Fitting an antibody to the N-terminal domain of GspE

An arginine stands out at this site, on a short helical turn beside strands carrying valines and phenylalanines. It belongs to a GspE N-terminal domain-containing protein from Myxococcia, named for a component of the type II secretion system. Every structure and outcome here is computed, and none rests on a binding measurement.

The target sequence: MNEQQKQELMNWLPEEMRSEEILEQKAEAVGFSLQEYYEILWHAFLESYINEERLLRGADEQALALVPLSLSQRFGILPIDYVEERKFLVIAALHRPTHEEDEFMRTLYKHIPVHDIKLFWARPEAFAKAQALNYQQDI

The starting antibody Fv: VH: EVQLVESGGGLVQPGGSLRLSCAASGFTISDEYMSWVRQAPGKGLEWVASINPYNGNTDYADSVKGRFTISADTSKNTAYLQMNSLRAEDTAVYYCAREEIVTFTADLWGQGTLVTVSS VL: DIQMTQSPSSLSASVGDRVTITCRASQDVRKYLAWYQQKPGKAPKLLIYSASSLQSGVPSRFSGSGSGTDFTLTISSLQPEDFATYYCQQSLKYPLTFGQGTKVEIK

A model of the two together, with the target as the first chain:
């Protein structure tokens, strides 16, 4: 993992984890080297983003019904998939500072009547295209 | 190394209680579902309970509902199964598992801990 | 509840044989079907998720097919390490349910 990747990872991590000293302590506590722990965190970072081909295919109909345009615009989110039997919603969201993530998720649960939400991050260009696709205004 | 390690199994009398622990390493349990699956001697697999440690939501098999409680402590990266009012039919090896949240499948299992309920 | 029924309950086979195990769900489980392998004294191991997707680190001789209610696990050329019990599981709807298992024994 190069220094550019380490910096990108640090920006993604919670503020309280943005120190090599803290990461080394956490790695030691679970029996990993710092390098192994960086690799684990890097894979988690990469997997935190939605597949853009899936995003651009558009939301499933049931998922779309749960997140109208007003919620999509207000919270910077897009519905992706909904598994009704589990009341499980997959969403994509514009990247947020990690120190606000728990409050953001609590707010989403207030507005979307589902049991579980899985959030993936989306890049701004793909998000904008997918939002236009999902909610065509001039239909 | 990504792993789950169960502990807390043993011999207990009918009507007794026992608490199982499942310590996770190499991943954060709040990112997945955690579950318990049991296997009675010579029998198949039976799902017992699941938890989403992020929001605390739980589900239980009818056979254990009201007697067993699944919980998670995200600060210790550990899931638990509190078993009360134990019966002979609860005798089994208890596995904890990580259920990958998007596919809903158990992609990581612990080694299991034996619970024996006998007079 | 969704019942999962495996067939056969056991089979005997030789190294190199093609082995097929079937699983039937009592209700439509769409693609939410997994296959697990379990050896005596060991925890189950995931082989196939989402009906047909191969888990990382699982040999390509394993494959899954089907959707809805009828599913198949295939081992194209049985190896010595494949003698085990195999379980299907639906993961769509609580309670999560397993098939009764299929024991694959050496002939």

Binder residues carry H: for the heavy chain or L: for the light chain, and target residues have no prefix. Numbering runs sequentially along each chain, without an antibody numbering scheme. The arginine is Arg86, and each mutant is built on the best design so far and compared with it.

What does H:Ile101Lys do in CDR-H3, where the isoleucine rests against Phe88 and Lys118? The modelled interaction is about as strong as before, and the edit is not kept. The lysine still reaches Phe88, probably with its hydrocarbon stem, but no longer Lys118.

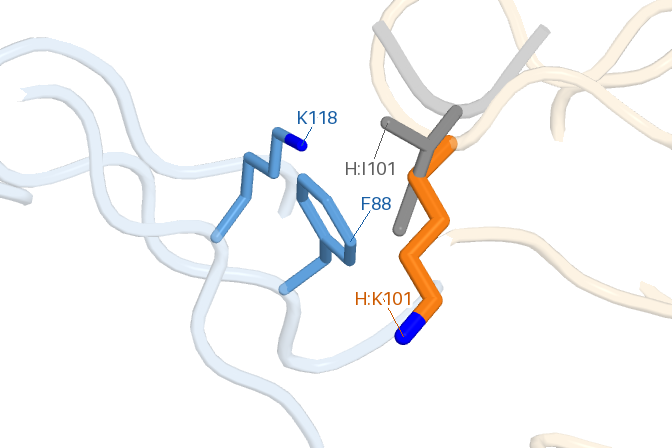
H:Ile101Lys near Phe88 and Lys118, with the old side chain gray, the new one orange and target residues blue. The close-ups each come from a single predicted structure, whose polar contacts are dashed; a bond that most other predictions lack is treated as absent in the text.

How do H:Gly26Glu, H:Tyr54Leu and L:Ser91Arg fare together? The glycine only grazes the target, the tyrosine hydrogen-bonds to Asp102 and lies against Met105, and the serine's backbone bonds to Arg86. This mutant is a far poorer predicted binder, with no reliable pose. Losing the tyrosine's hydroxyl or putting a positive charge near Arg86 could each hurt, but the effects cannot be separated.

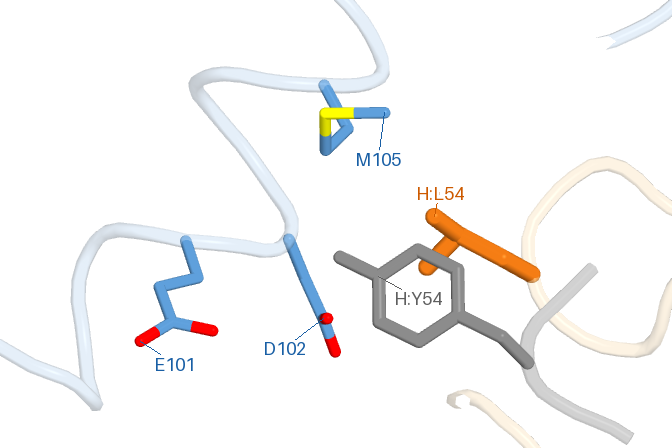
H:Tyr54Leu with Glu101, Asp102 and Met105.

Can H:Phe104Asp stand in for the CDR-H3 ring that nestles among Val83, Arg86 and Phe88? The modelled interaction gets much weaker, and no convincing pose emerges. Aspartate could in principle pair with Arg86, but this spot appears to need a broad nonpolar surface, where a small charged group is costly to bury.

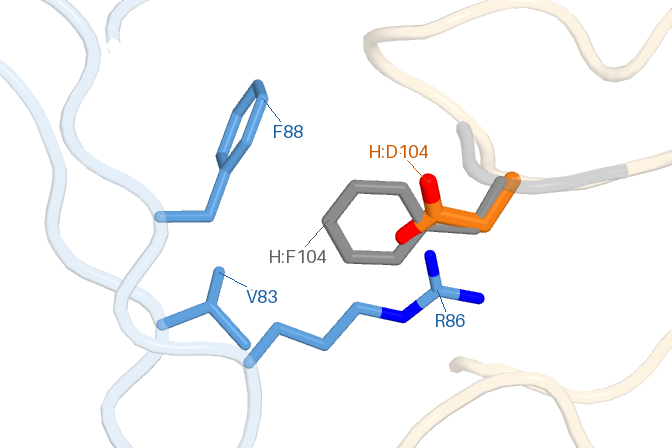
H:Phe104Asp laid onto the earlier design's pose, with Val83, Arg86 and Phe88.

What about H:Asn52Val, at a CDR-H2 residue that hydrogen-bonds to Asp116? It is far inferior by the score and has no dependable pose. Valine is similar in size, but its side chain cannot donate a hydrogen bond, and its branching may also disturb the loop.

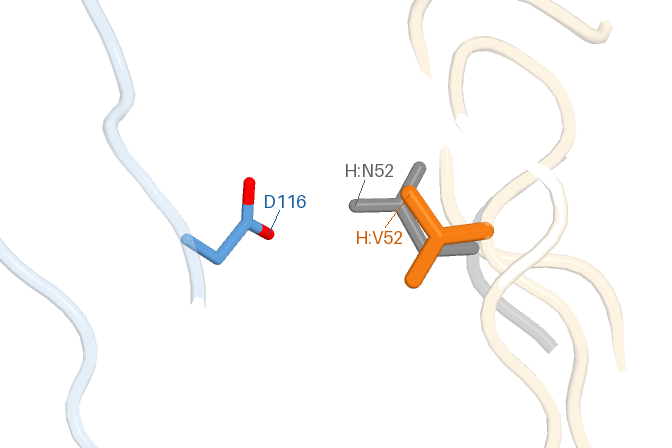
H:Asn52Val beside Asp116.

Does L:Leu96Ala matter, given that this CDR-L3 leucine only brushes Arg86? Predicted binding is essentially unchanged, and the leucine stays. Alanine makes no lasting contact, so the original touch probably contributes little.

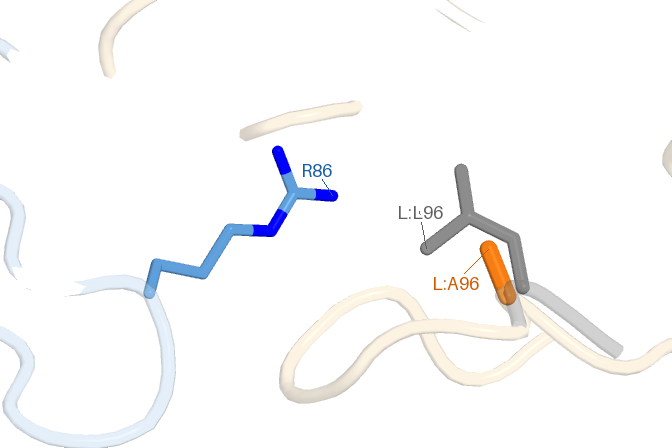
L:Leu96Ala beside Arg86.

What happens with L:Tyr32Met, L:Leu92Asp and L:Tyr94Trp? L:Tyr32 skims Val83, L:Leu92 leans on Glu85 while its backbone bonds to Arg86, and L:Tyr94 both lies against Arg86 and hydrogen-bonds to it. The modelled interaction gets far weaker, leaving no trustworthy pose. Aspartate may repel Glu85 and tryptophan may crowd Arg86, though neither is tested alone.

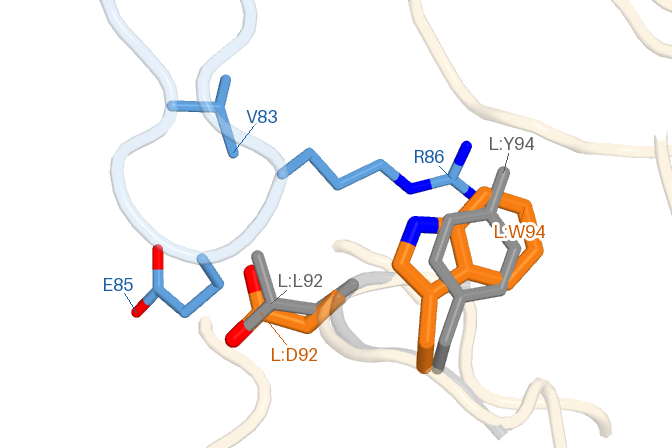
L:Leu92Asp and L:Tyr94Trp laid onto the earlier design's pose, with Val83, Glu85 and Arg86.

How does H:Val102Leu play out, where the CDR-H3 valine sits against Phe120? It is a better predicted binder and becomes the best design so far. Leucine touches Phe88 as well as Phe120, although H:Ile101 loses contact with Lys118. The extra carbon likely helps it cover the nonpolar face of these strands.

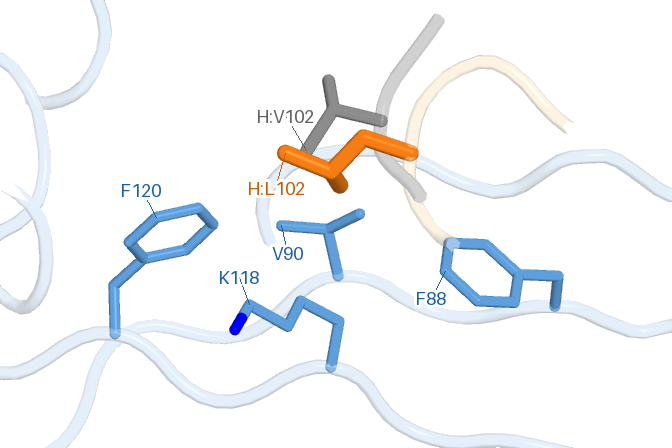
H:Val102Leu among Phe88, Val90, Lys118 and Phe120.

What follows from H:Tyr33Ile, which replaces a CDR-H1 ring that presses on Asp116 and hydrogen-bonds to it? The mutant is inferior by the score. Isoleucine meets Phe88 instead, and the surroundings shift: H:Glu99 gains a salt bridge to Arg86, H:Leu102 trades Phe88 for Val90, and L:Leu92 loses its backbone bond. The new contacts apparently cannot make up for taking a polar partner from Asp116.

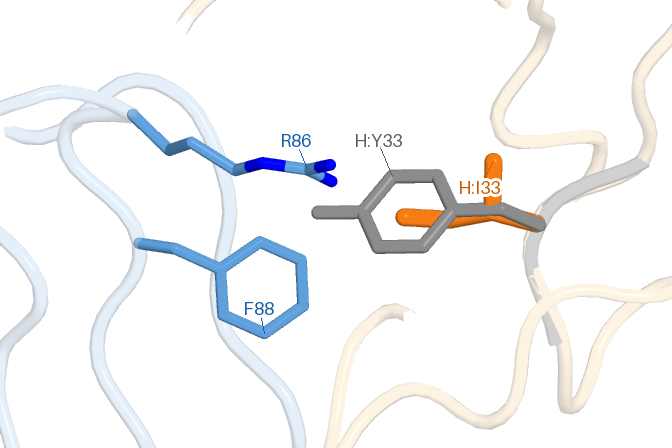
H:Tyr33Ile with Arg86 and Phe88, the old binder laid onto the new pose.

And H:Asp31Asn, H:Tyr54Leu and L:Lys31Asn as a set? Only the tyrosine has steady contacts, with Asp102 and Met105. The modelled interaction gets weaker. Neither new asparagine engages the target, and the leucine hardly reaches Asp102, while H:Asn57 settles against His115. The tyrosine's lost bond and packing are the likeliest cause, though the other edits could contribute.

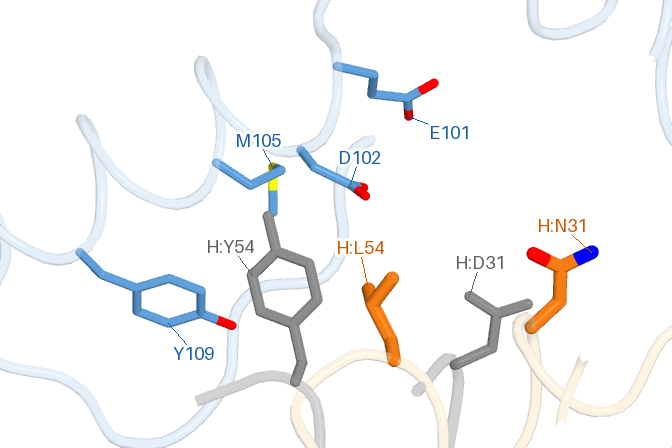
H:Tyr54Leu and H:Asp31Asn, with Glu101, Asp102, Met105 and Tyr109.

What is the effect of L:Tyr94Phe, which removes the hydroxyl from a residue that bonds to and rests on Arg86? The mutant is level by the score and is not adopted. The ring still lies against Arg86, and H:Tyr33 picks up Phe88, while L:Leu92 loses its backbone bond. This suggests that the hydroxyl is dispensable as long as the ring remains.

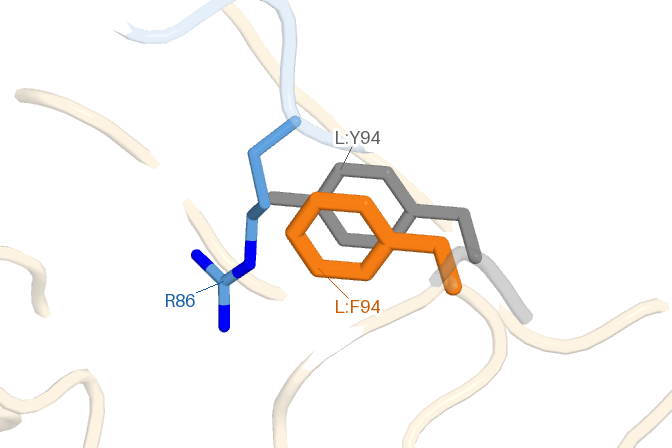
L:Tyr94Phe beside Arg86.

Where do H:Ile101Pro, L:Ser91Asn and L:Tyr94Ser lead? The isoleucine contacts Phe88, while the serine's backbone and the tyrosine's side chain hold Arg86. The result is a much poorer predicted binder. Proline keeps the Phe88 contact and asparagine keeps the backbone bond, but L:Ser94 makes no stable contact and L:Leu92 lets go of Arg86. The missing ring is a plausible cause, as is proline constraining CDR-H3.

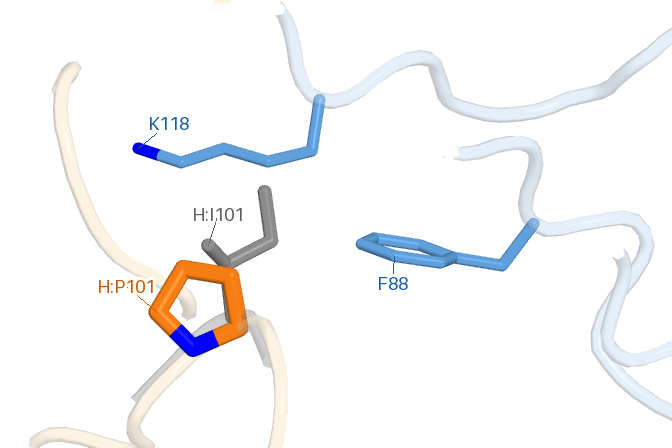
H:Ile101Pro near Phe88 and Lys118.

How does the site take H:Phe104Tyr, L:Tyr32Leu and L:Leu96Met? The phenylalanine sits among Val83, Arg86 and Phe88, and the two light-chain residues lightly touch Val83 and Arg86, respectively. This mutant is far inferior by the score, and its pose is uncertain. There may be no room for a hydroxyl at H:104, but the combination leaves that unproven.

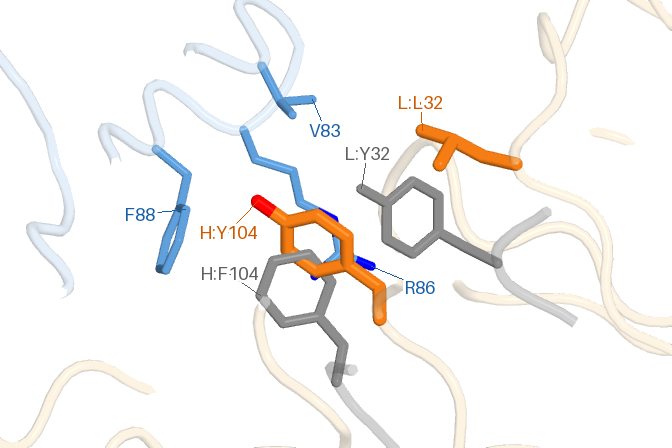
H:Phe104Tyr and L:Tyr32Leu, with Val83, Arg86 and Phe88.

What comes of H:Leu102Phe, where leucine spans Phe88 and Phe120? The modelled interaction gets weaker. The ring keeps Phe120 but exchanges Phe88 for Val90, and H:Ile101 regains Lys118. Those contacts do not obviously explain the drop; perhaps leucine simply fits the space better than either a smaller valine or a rigid ring.

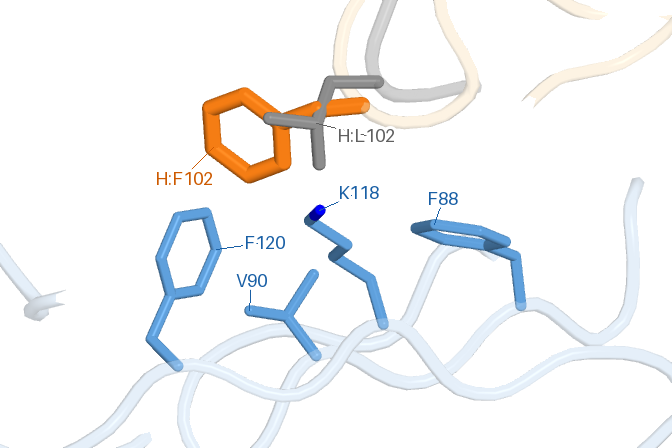
H:Leu102Phe among Phe88, Val90, Lys118 and Phe120.

What do H:Asn55Gln, H:Ile101Lys and L:Ser91Val do in combination? The CDR-H2 asparagine bonds to Asp116 and the His115 backbone, the isoleucine touches Phe88, and the serine's backbone bonds to Arg86. The mutant is superior by the score, and all three edits enter the best design so far.

Glutamine gives up the asparagine's bonds to lie against Tyr109, which H:Tyr54 now also reaches. Lysine keeps Phe88 and forms a salt bridge to Asp116, and valine preserves the backbone bond. H:Tyr33 gains Phe88 as H:Leu102 loses it, and H:Asn57 drops its bond to His115. The salt bridge and the packing on Tyr109 may outweigh the losses, but no single edit can take the credit. The same lysine made no difference on its own in the starting design.

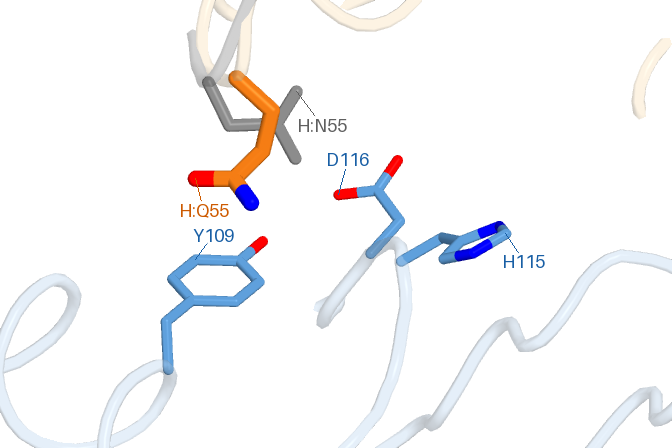
H:Asn55Gln with Tyr109, His115 and Asp116.

Does H:Asn57His change things at a CDR-H2 position now only just touching His115? Predicted binding holds steady, and the edit is left out. Histidine packs against His115, but this loop contact seems to add little.

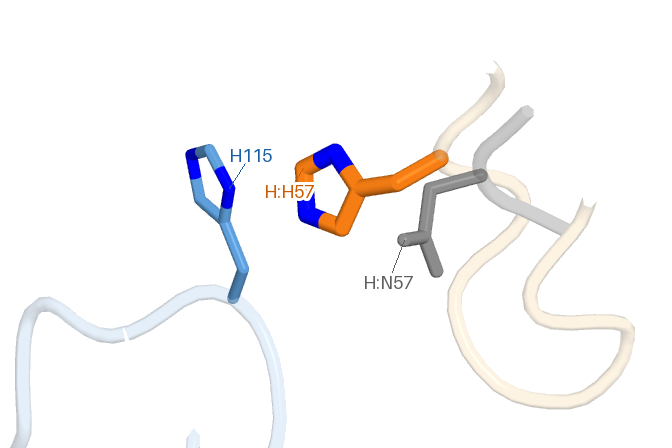
H:Asn57His beside His115.

How about H:Tyr33Ile with L:Lys93Tyr and L:Tyr94Ser? H:Tyr33 touches Phe88 and bonds to Asp116, L:Lys93 grazes Glu85, and L:Tyr94 holds Arg86. This is a far poorer predicted binder. The isoleucine scarcely meets Asp116, the serine has no lasting contact, and both the H:Lys101 salt bridge and the L:Leu92 backbone bond disappear. L:Tyr93 packs on Glu85 and the heavy chain finds new polar contacts, including H:Glu99 with Arg86, but these probably cannot offset the disruption around Asp116 and the ring lost from Arg86.

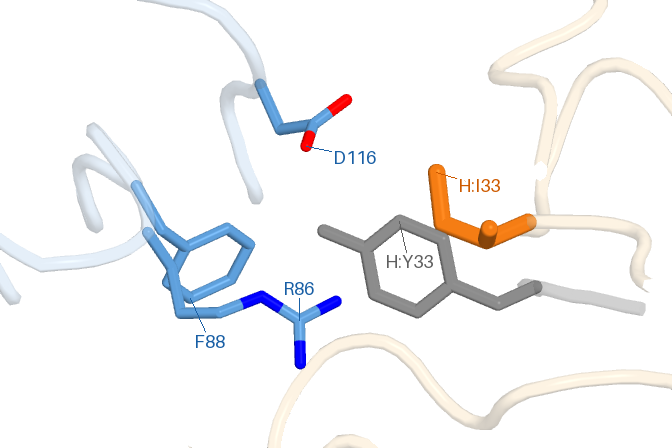
H:Tyr33Ile with Arg86, Phe88 and Asp116.

What does H:Tyr33His make of that same spot against Phe88 and Asp116? It is about equal by the score, so tyrosine stays. Histidine loses the packing but keeps the hydrogen bond to Asp116, while H:Lys101 bonds to the Ile117 backbone and H:Leu102 regains Phe88. Set beside isoleucine, this suggests that the hydrogen bond is what the position needs.

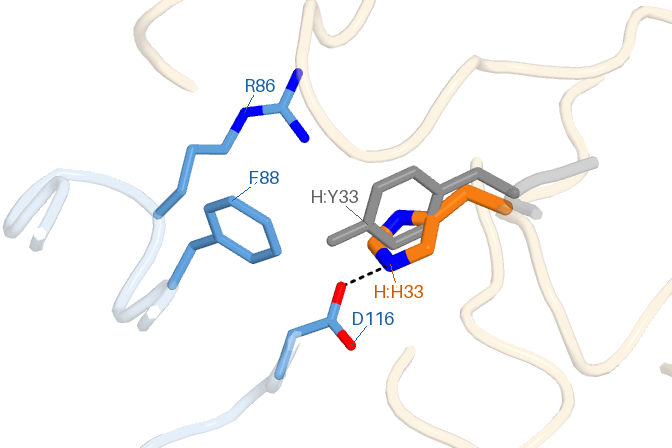
H:Tyr33His with Arg86, Phe88 and Asp116.

The best design overall carries H:Asn55Gln, H:Ile101Lys, H:Val102Leu and L:Ser91Val. It is a better predicted binder than the start, although its modelled interface is only moderately certain.

Its sequence: VH: EVQLVESGGGLVQPGGSLRLSCAASGFTISDEYMSWVRQAPGKGLEWVASINPYQGNTDYADSVKGRFTISADTSKNTAYLQMNSLRAEDTAVYYCAREEKLTFTADLWGQGTLVTVSS VL: DIQMTQSPSSLSASVGDRVTITCRASQDVRKYLAWYQQKPGKAPKLLIYSASSLQSGVPSRFSGSGSGTDFTLTISSLQPEDFATYYCQQVLKYPLTFGQGTKVEIK

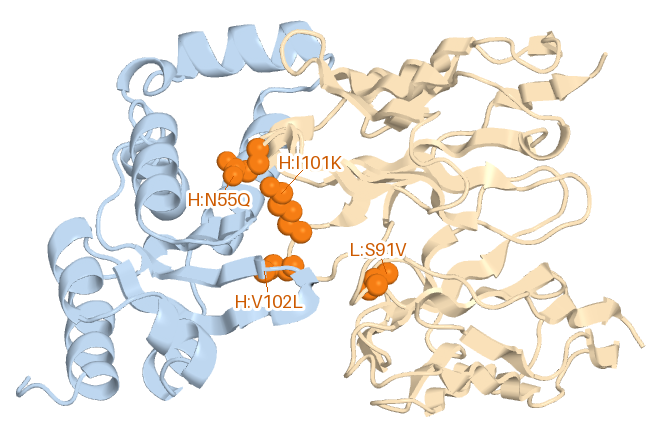
The final complex, with the target pale blue, the binder pale orange and side chains that differ from the start as orange spheres.

Around Arg86, the predictions favor phenylalanine at H:104, where it also meets Val83 and Phe88, and tyrosine or phenylalanine at L:94. The backbones of L:91 and L:92 supply hydrogen bonds to that arginine, and L:Arg30 pairs with neighboring Glu85. Over Phe120, they favor a medium-sized aliphatic residue, with leucine at H:102 ahead of both valine and phenylalanine.

At Asp116 they favor hydrogen-bond donors: asparagine at H:52 and tyrosine or histidine at H:33. Lysine at H:101 adds a salt bridge in the company of H:Gln55 and L:Val91. Tyrosine at H:54 appears to suit the helix bearing Asp102, Met105 and Tyr109, while H:57 and L:96 tolerate the substitutions tried. The predictions argue against aspartate at H:104, against nonpolar replacements at H:33 or H:52 and, less certainly because those edits came in groups, against removing the rings at H:54 and L:94.